The target is a phage gp6-like head-tail connector protein from Bacillales.

Target sequence: MKPEEVPVEMLEDFKARMRIFHKTEDKNLRRLLSSSYAAVQSTCGKFDIKNNIEGEELVFERARYAYYDSVEFFEPNFVRRLHAFGMSLVVLEDETV

Starting antibody Fv, numbered sequentially along each chain: VH: QVHLQQSGAELMKPGASVKISCKATGYTFKRAHTEWVKQRPGHGLEWLGEIDLKFGETHYNEKFKGKATFTTDTSSNTAYMQLSSLTSEDSAVYYCSRQDMISYDYYWGQGTSVTVSS VL: DIVMTQATPSIPVTPGESVSISCRSNKSLSYSGRYSELYWFLQRPGQSPRLLIFRTSNRASGVPDRFSGSGSGTAFTLRISRVEAADVGIYFCLQLTYDPPTFGAGTKLELK

A model of the two together, with the target as the first chain:
Amino acid sequence: MKPEEVPVEMLEDFKARMRIFHKTEDKNLRRLLSSSYAAVQSTCGKFDIKNNIEGEELVFERARYAYYDSVEFFEPNFVRRLHAFGMSLVVLEDETV
Amino acid sequence: QVHLQQSGAELMKPGASVKISCKATGYTFKRAHTEWVKQRPGHGLEWLGEIDLKFGETHYNEKFKGKATFTTDTSSNTAYMQLSSLTSEDSAVYYCSRQDMISYDYYWGQGTSVTVSS
Amino acid sequence: DIVMTQATPSIPVTPGESVSISCRSNKSLSYSGRYSELYWFLQRPGQSPRLLIFRTSNRASGVPDRFSGSGSGTAFTLRISRVEAADVGIYFCLQLTYDPPTFGAGTKLELK
Repeated sequence: MKPEEVPVEMLEDFKARMRIFHKTEDKNLRRLLSSSYAAVQSTCGKFDIKNNIEGEELVFERARYAYYDSVEFFEPNFVRRLHAFGMSLVVLEDETV
Repeated sequence: QVHLQQSGAELMKPGASVKISCKATGYTFKRAHTEWVKQRPGHGLEWLGEIDLKFGETHYNEKFKGKATFTTDTSSNTAYMQLSSLTSEDSAVYYCSRQDMISYDYYWGQGTSVTVSS
Repeated sequence: DIVMTQATPSIPVTPGESVSISCRSNKSLSYSGRYSELYWFLQRPGQSPRLLIFRTSNRASGVPDRFSGSGSGTAFTLRISRVEAADVGIYFCLQLTYDPPTFGAGTKLELK
């Protein structure tokens, strides 16, 4: 997903989490969201962000860390959640029993 | 740890203006915002608004727009709030606060008492 | 503005008891199924507030595990097990989901 393809709703939800009330940084925030979605998918597997609450949370958490120049701490701090989410994507892709 | 040190108590006359400072030490992030909160005796807490340290962007609670004005001095890591056209309703303890946006920890200054004489 | 209601203004307790403090909003804070931005603070007499719980259920650094938060939607609870003398003061909830942020009126915890 390119930065310009980030939905307005996703950007506004992220800004609300970050308590950012201005539009001065919207272009940069879209870039952080786009790169974080790609990074979480690279680690955990592909998923649709609109249909996956934990996936969106992990994307927002990585983007938050990147915004505060702390991205190197994201994976170590979230290793359990990243692993559990990745496993959940495998289980959900498992077909019917 | 972040520590927020506020300026001392103020005794003011009606119609005057007062400026309160909030200096942060132990700051670990370049980007921070300072929030301001009003506490009146026997009343709850009211959020006045905030100022973004890096960009100087302000966001006010509509109830206090025109009453409070926020500024910052990035070089000294200090935020300011000016209260204008003081009345007895402005007599309160005013706090500054900051949230660490990585840990979600919340830090408060010690409070500044403003008393507006009648 | 979102109204935050703490229906009980004061709770007398005996040391060692467990207590629950309620906070309710007039609008759901769990917008779009997300974590609620509901915070709990303790203010001791003559002091500034201290954070206890952030985002509904997460303990702040240095807060004992006998403090726990729970809830969703419009109803939230702070639970204190094995109350100690140091726990006396006024407990406030704060919502940060909607602009402007708004506080509850507080619940005073007192030892008998």

All structures and binding effects described here were predicted by computation, and none was measured in a laboratory.

## Mutant 1

Heavy E50D + heavy D52G + light G33L + light R34K gave a predicted loss. In CDR-L1, light R34 had formed salt bridges with target D13 and E56, whereas lysine only packed against target I53 despite keeping the charge. In CDR-H2, the shorter heavy D50 no longer reached target F21. The other two new residues made no lasting contact, and the pose shifted.

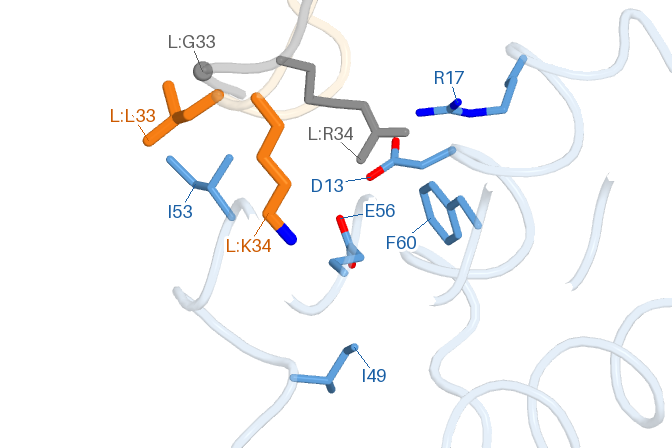
Light R34K and G33L near target D13, I53 and E56, with old side chains gray, new ones orange and target residues blue. The close-ups each come from a single predicted structure, whose polar contacts are dashed; the description keeps to bonds found in a majority of the models.

## Mutant 2

Heavy R31T + heavy F55H + heavy Q99Y + heavy Y104D was predicted to weaken binding. Threonine in CDR-H1 kept contact with target Y68 but gave up the salt bridge to target E25, and heavy H55 lost target T24. CDR-H3 lost hydrogen bonds from heavy Q99 to target R19 and from heavy Y104 to target E61 and R64. Aspartate, although opposite in charge, only grazed that R64.

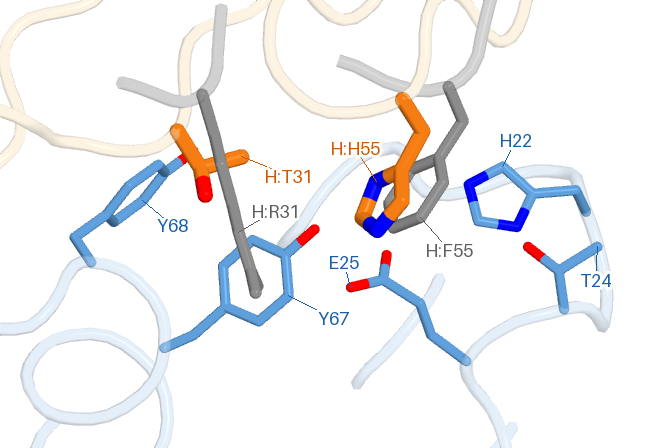
Heavy R31T and F55H near target T24, E25, Y67 and Y68.

## Mutant 3

With heavy Y104R + light R34V + light Y35I + light R55W, computed binding went down. Heavy R104 put a positive charge beside target R64, probably an unwelcome one. Tryptophan in CDR-L2 packed against the same arginine but could not replace the salt bridges from light R55 to target E57 and E61. Light V34 also surrendered salt bridges, and light I35 scarcely reached target E57.

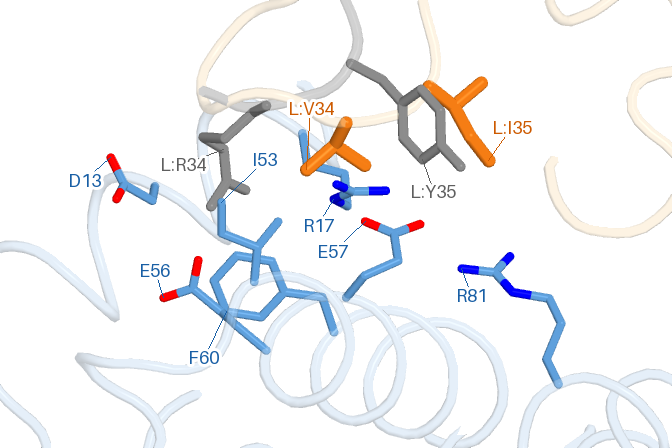
Light R34V and Y35I near target D13, E56 and E57.

## Mutant 4

Heavy H33G + light R34L + light L96D + light D99I produced a large predicted loss. No reliable pose emerged, so only the parent's contacts can be read. Light L96 and D99 in CDR-L3 had rested against R19 and F21 of a target loop, which heavy H33 also brushed. Disturbing that region while removing the light R34 salt bridges may have been too much.

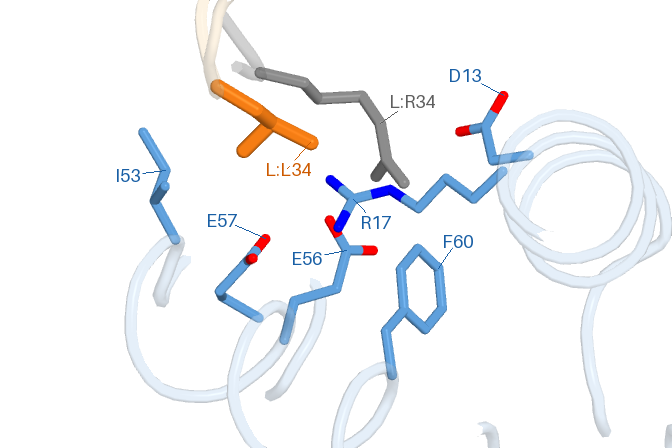
Light R34L with target D13, R17 and E56.

## Mutant 5

Heavy R31Y + light Y35R left predicted binding essentially unchanged. Heavy Y31 traded the salt bridge with target E25 for hydrogen bonds to target S70 and the backbone of target Y68, while light R35 lost contact with target E57. The new bonds may have offset the losses, but the parent was kept.

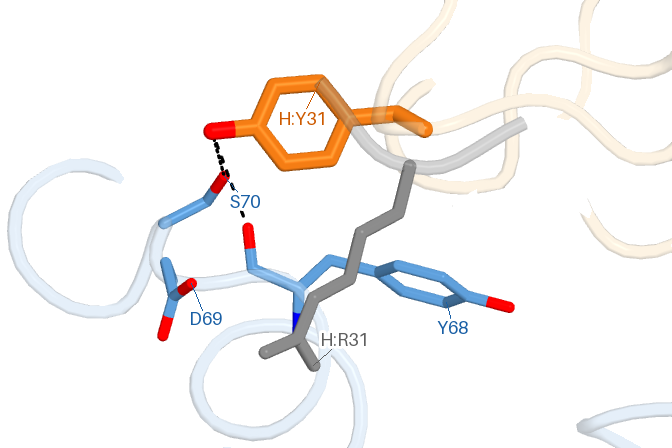
Heavy R31Y near target Y68, D69 and S70, with the old binder laid onto the new pose.

## Mutant 6

The calculation disfavored heavy E35K + light R55Y + light L96D + light D99W. The complex could not be placed with confidence. Heavy E35 in CDR-H1 had paired with target R19, so reversing its charge plausibly introduced repulsion. Tyrosine could not supply the salt bridges of light R55, and the same CDR-L3 positions were altered as in mutant 4.

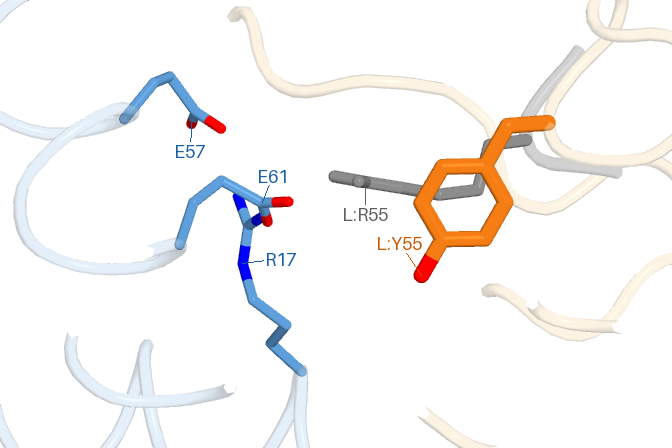
Light R55Y with target R17, E57 and E61.

## Mutant 7

Heavy F55T + light R34T made no appreciable predicted difference. Neither threonine held a contact, so packing against target T24 and E25 and salt bridges to target D13 and E56 disappeared. Elsewhere, heavy K30 met target D69 and light P101 met target F21. The old contacts seemed dispensable, suggesting that losing light R34 did not by itself explain the earlier setbacks.

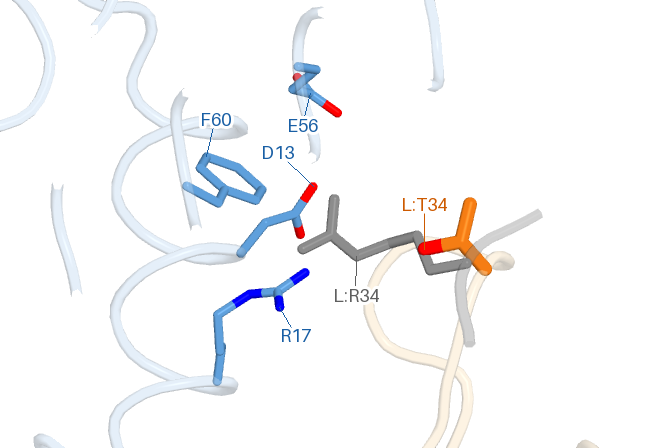
Light R34T near target D13 and E56.

## Mutant 8

For light R55V + light D99A, the predicted effect was negative. Alanine still packed against target F21, but the short, uncharged valine lost the salt bridges to target E57 and E61. Heavy I102 also lost its backbone hydrogen bond to target R64. Light R55 may help seat the neighboring CDR-H3, although its edit was not tested alone.

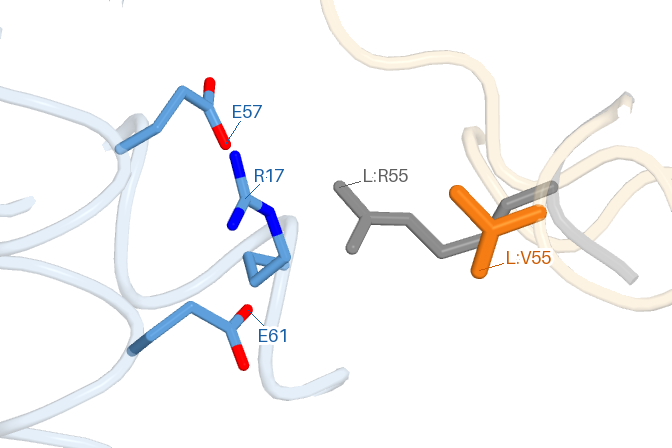
Light R55V near target R17, E57 and E61.

## Mutant 9

Computed binding held steady with heavy H59R + heavy Y104F + heavy Y106K. Heavy R59 kept the packing against target F21, and heavy K106 gave up only a marginal contact with target R19. Phenylalanine lost the tyrosine's hydrogen bonds but still lay against target R64, suggesting that the ring at heavy 104 mattered more than its hydroxyl.

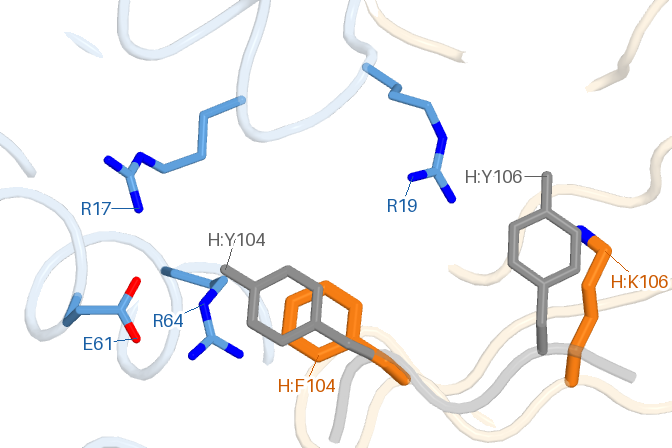
Heavy Y104F and Y106K near target R19, E61 and R64.

## Mutant 10

Light S32G + light R34T gave a predicted gain. Light S32 had made no lasting contact, but the glycine backbone hydrogen-bonded to target D13. Threonine again dropped the arginine's salt bridges, and heavy M101 gained packing against target R19. Since light R34T had been part of a neutral mutant, glycine's flexibility may have helped CDR-L1 settle against the target helix. This became the parent.

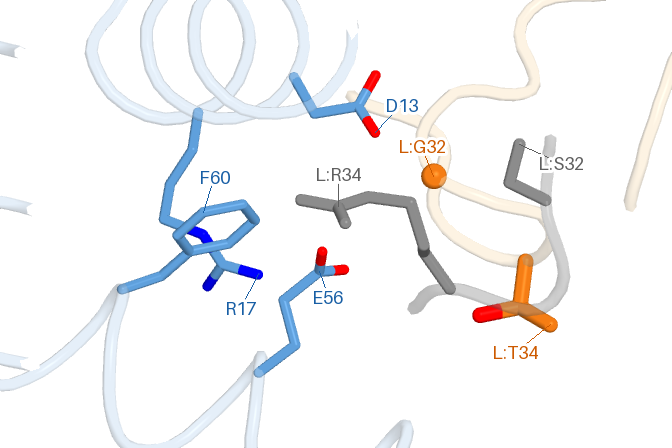
Light R34T and S32G near target D13, R17 and E56.

## Mutant 11

Heavy R31I + light Y35W + light D99E + light P101G lowered computed binding. Isoleucine packed against target Y68 but lost the arginine's polar links to target E25 and Y67. Tryptophan exchanged a hydrogen bond to target E57 for packing against target A16 and R17. Light E99 stayed on target F21, while glycine removed the proline's contact there. The new packing apparently did not compensate.

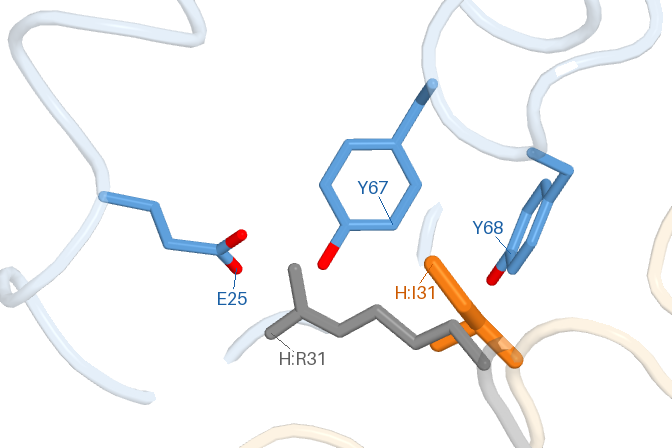
Heavy R31I near target E25, Y67 and Y68.

## Mutant 12

A predicted loss followed heavy R31Y + light Y31D + light D99E. Light Y31 in CDR-L1 had covered target D13, A16 and R17, whereas aspartate hardly reached the helix and brought a negative charge toward that D13. Heavy Y31 swapped the salt bridge with target E25 for a hydrogen bond to target D69. Light E99 kept target F21, but heavy H59 and light P101 lost it.

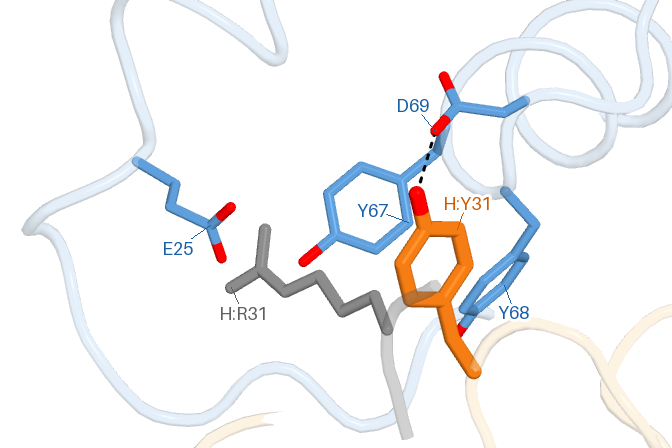
Heavy R31Y near target E25, Y68 and D69.

## Mutant 13

Heavy T58I + light Y31L + light Y35F + light P101K was predicted to strengthen binding greatly. Locally, little explained this. Heavy 58 made no steady contact before or after, light L31 only skimmed the target helix, and light F35 packed against target E57 without the hydrogen bond. Light K101 left target F21 to pack against target R19, despite their like charges.

The pose shifted, however, bringing heavy H33 and E50 onto target R19, the glutamate with a salt bridge, and heavy K54 onto target Y67. That reseating may account for the gain, though no single edit can be credited. This mutant became the parent.

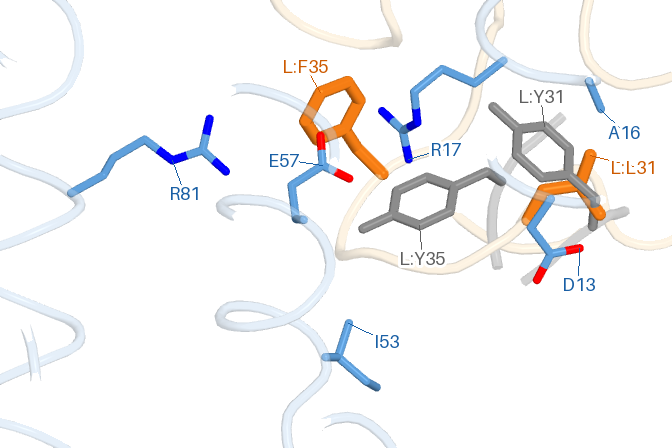
Light Y31L and Y35F near target D13, A16, R17 and E57.

## Mutant 14

Computed binding fell sharply with heavy D52T + light G32P + light E37D + light T97I. Proline kept the backbone hydrogen bond that light G32 now made to target R17 and added packing, while the other edits changed only marginal contacts. Elsewhere, heavy H33 and E50 lost their packing against target R19, and heavy K54 left target Y67. A stiffer CDR-L1 might have disturbed the seating, but the local contacts do not explain so large a drop.

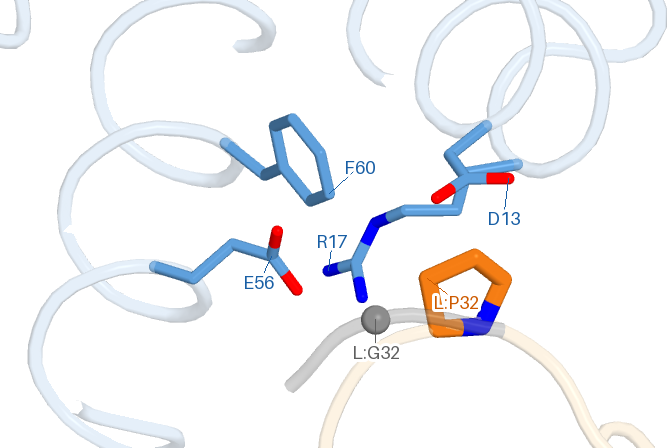
Light G32P near target D13 and R17.

## Mutant 15

Heavy E50Y + heavy D52I + light L31Y was strongly disfavored by the calculation. Heavy Y50 abandoned the salt bridge with target R19 for target F21 and H22, and the pose moved. Heavy I52 made only glancing contacts, and the restored light Y31 packed against target A16. Heavy H33 also left target R19, so the new aromatic packing seemed a poor substitute for holding that arginine.

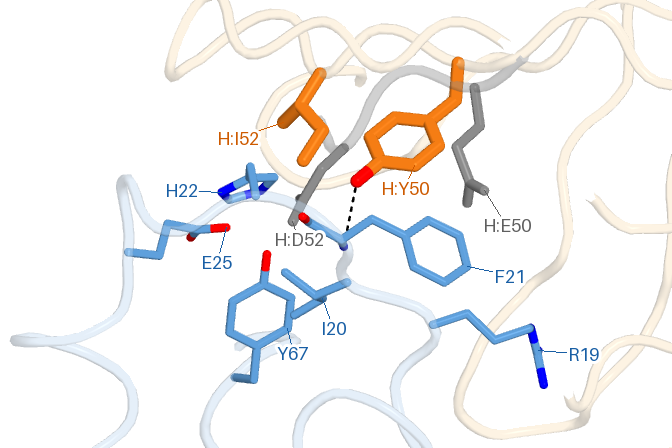
Heavy E50Y and D52I near target R19, F21 and H22, with the old binder laid onto the new pose.

## Mutant 16

The predicted effect of heavy E50A + heavy F55L + heavy Y104H + light G32R was strongly negative. Alanine removed the salt bridge to target R19, leucine lost target H22 and T24, and histidine kept a hydrogen bond to target R64 without the packing. Light R32 gained a salt bridge with target D13 but lost the backbone bond to target R17. Once more, heavy H33 and K54 lost their packing, hinting at the same unseating.

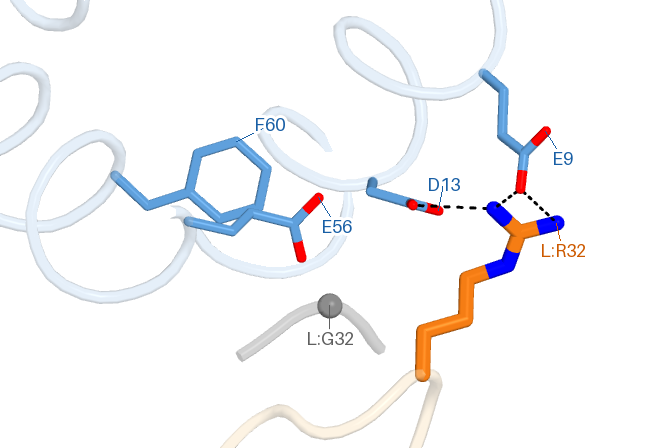
Light G32R near target E9 and D13.

## Mutant 17

Heavy D52A + heavy F55T + light G33R raised computed binding. Light G33 had hydrogen-bonded to target E56 through its backbone. Arginine instead formed a salt bridge with target D13 and packed against target R17, despite the like charge. Both CDR-H2 side chains shrank and made little or no contact, perhaps leaving room for heavy K54, which gained a hydrogen bond to the backbone of target Y67. All three edits were kept.

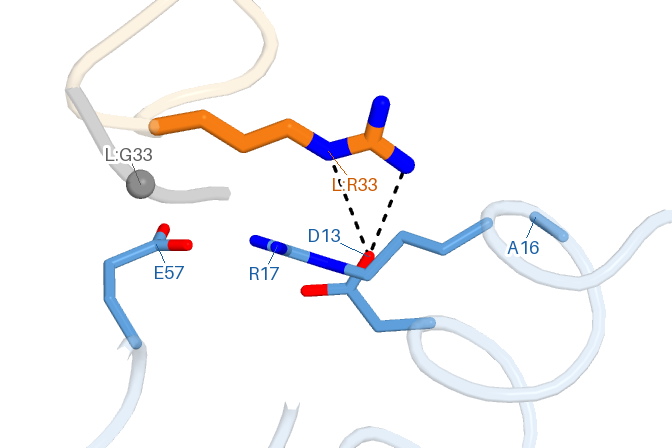
Light G33R near target D13 and R17, with the old binder laid onto the new pose.

## The best design

Mutant 17 was best overall, with a confidently modelled interface and far stronger predicted binding than the start. It carried heavy D52A + F55T + T58I and light Y31L + S32G + G33R + R34T + Y35F + P101K.

Final sequence: VH: QVHLQQSGAELMKPGASVKISCKATGYTFKRAHTEWVKQRPGHGLEWLGEIALKTGEIHYNEKFKGKATFTTDTSSNTAYMQLSSLTSEDSAVYYCSRQDMISYDYYWGQGTSVTVSS VL: DIVMTQATPSIPVTPGESVSISCRSNKSLSLGRTFSELYWFLQRPGQSPRLLIFRTSNRASGVPDRFSGSGSGTAFTLRISRVEAADVGIYFCLQLTYDPKTFGAGTKLELK

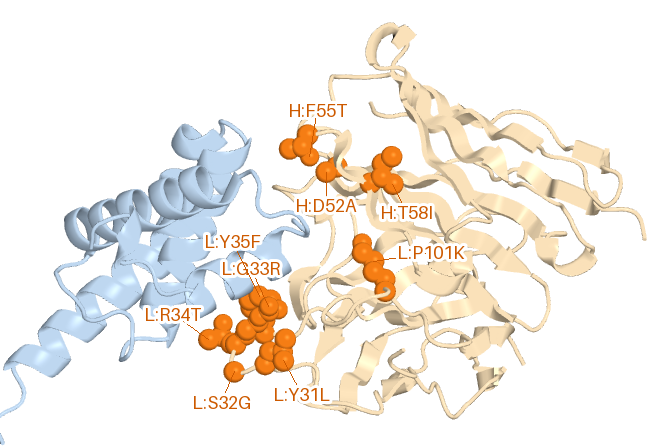
The final complex, with the target pale blue, the binder pale orange and side chains that differ from the start as orange spheres.

## What the predictions favor

The predictions favored enclosing the target's R19 to H22 loop. Target R19 took acidic partners at heavy E50 and light D99, with heavy H33, light L96 and light K101 around it, while heavy E57 and H59 held target F21.

Around target R64, Y65 and Y68, they favored hydrophobic packing and backbone hydrogen bonds from heavy M101 and I102, neither of which was varied. Heavy 104 seemed to need a tyrosine or phenylalanine ring, and heavy K54 held target Y67. In the light chain, the best design paired arginines at 55 and 33 with target E61 and D13, alongside a flexible G32, a small T34 and F35 against target R17 and E57.

Every mutant that replaced heavy E50, light R55 or light D99, or put a charge at heavy 104, lost predicted binding. These edits always came with others, so they are cautions rather than isolated effects. The predictions also argued against adding local contacts at the expense of the grip on target R19.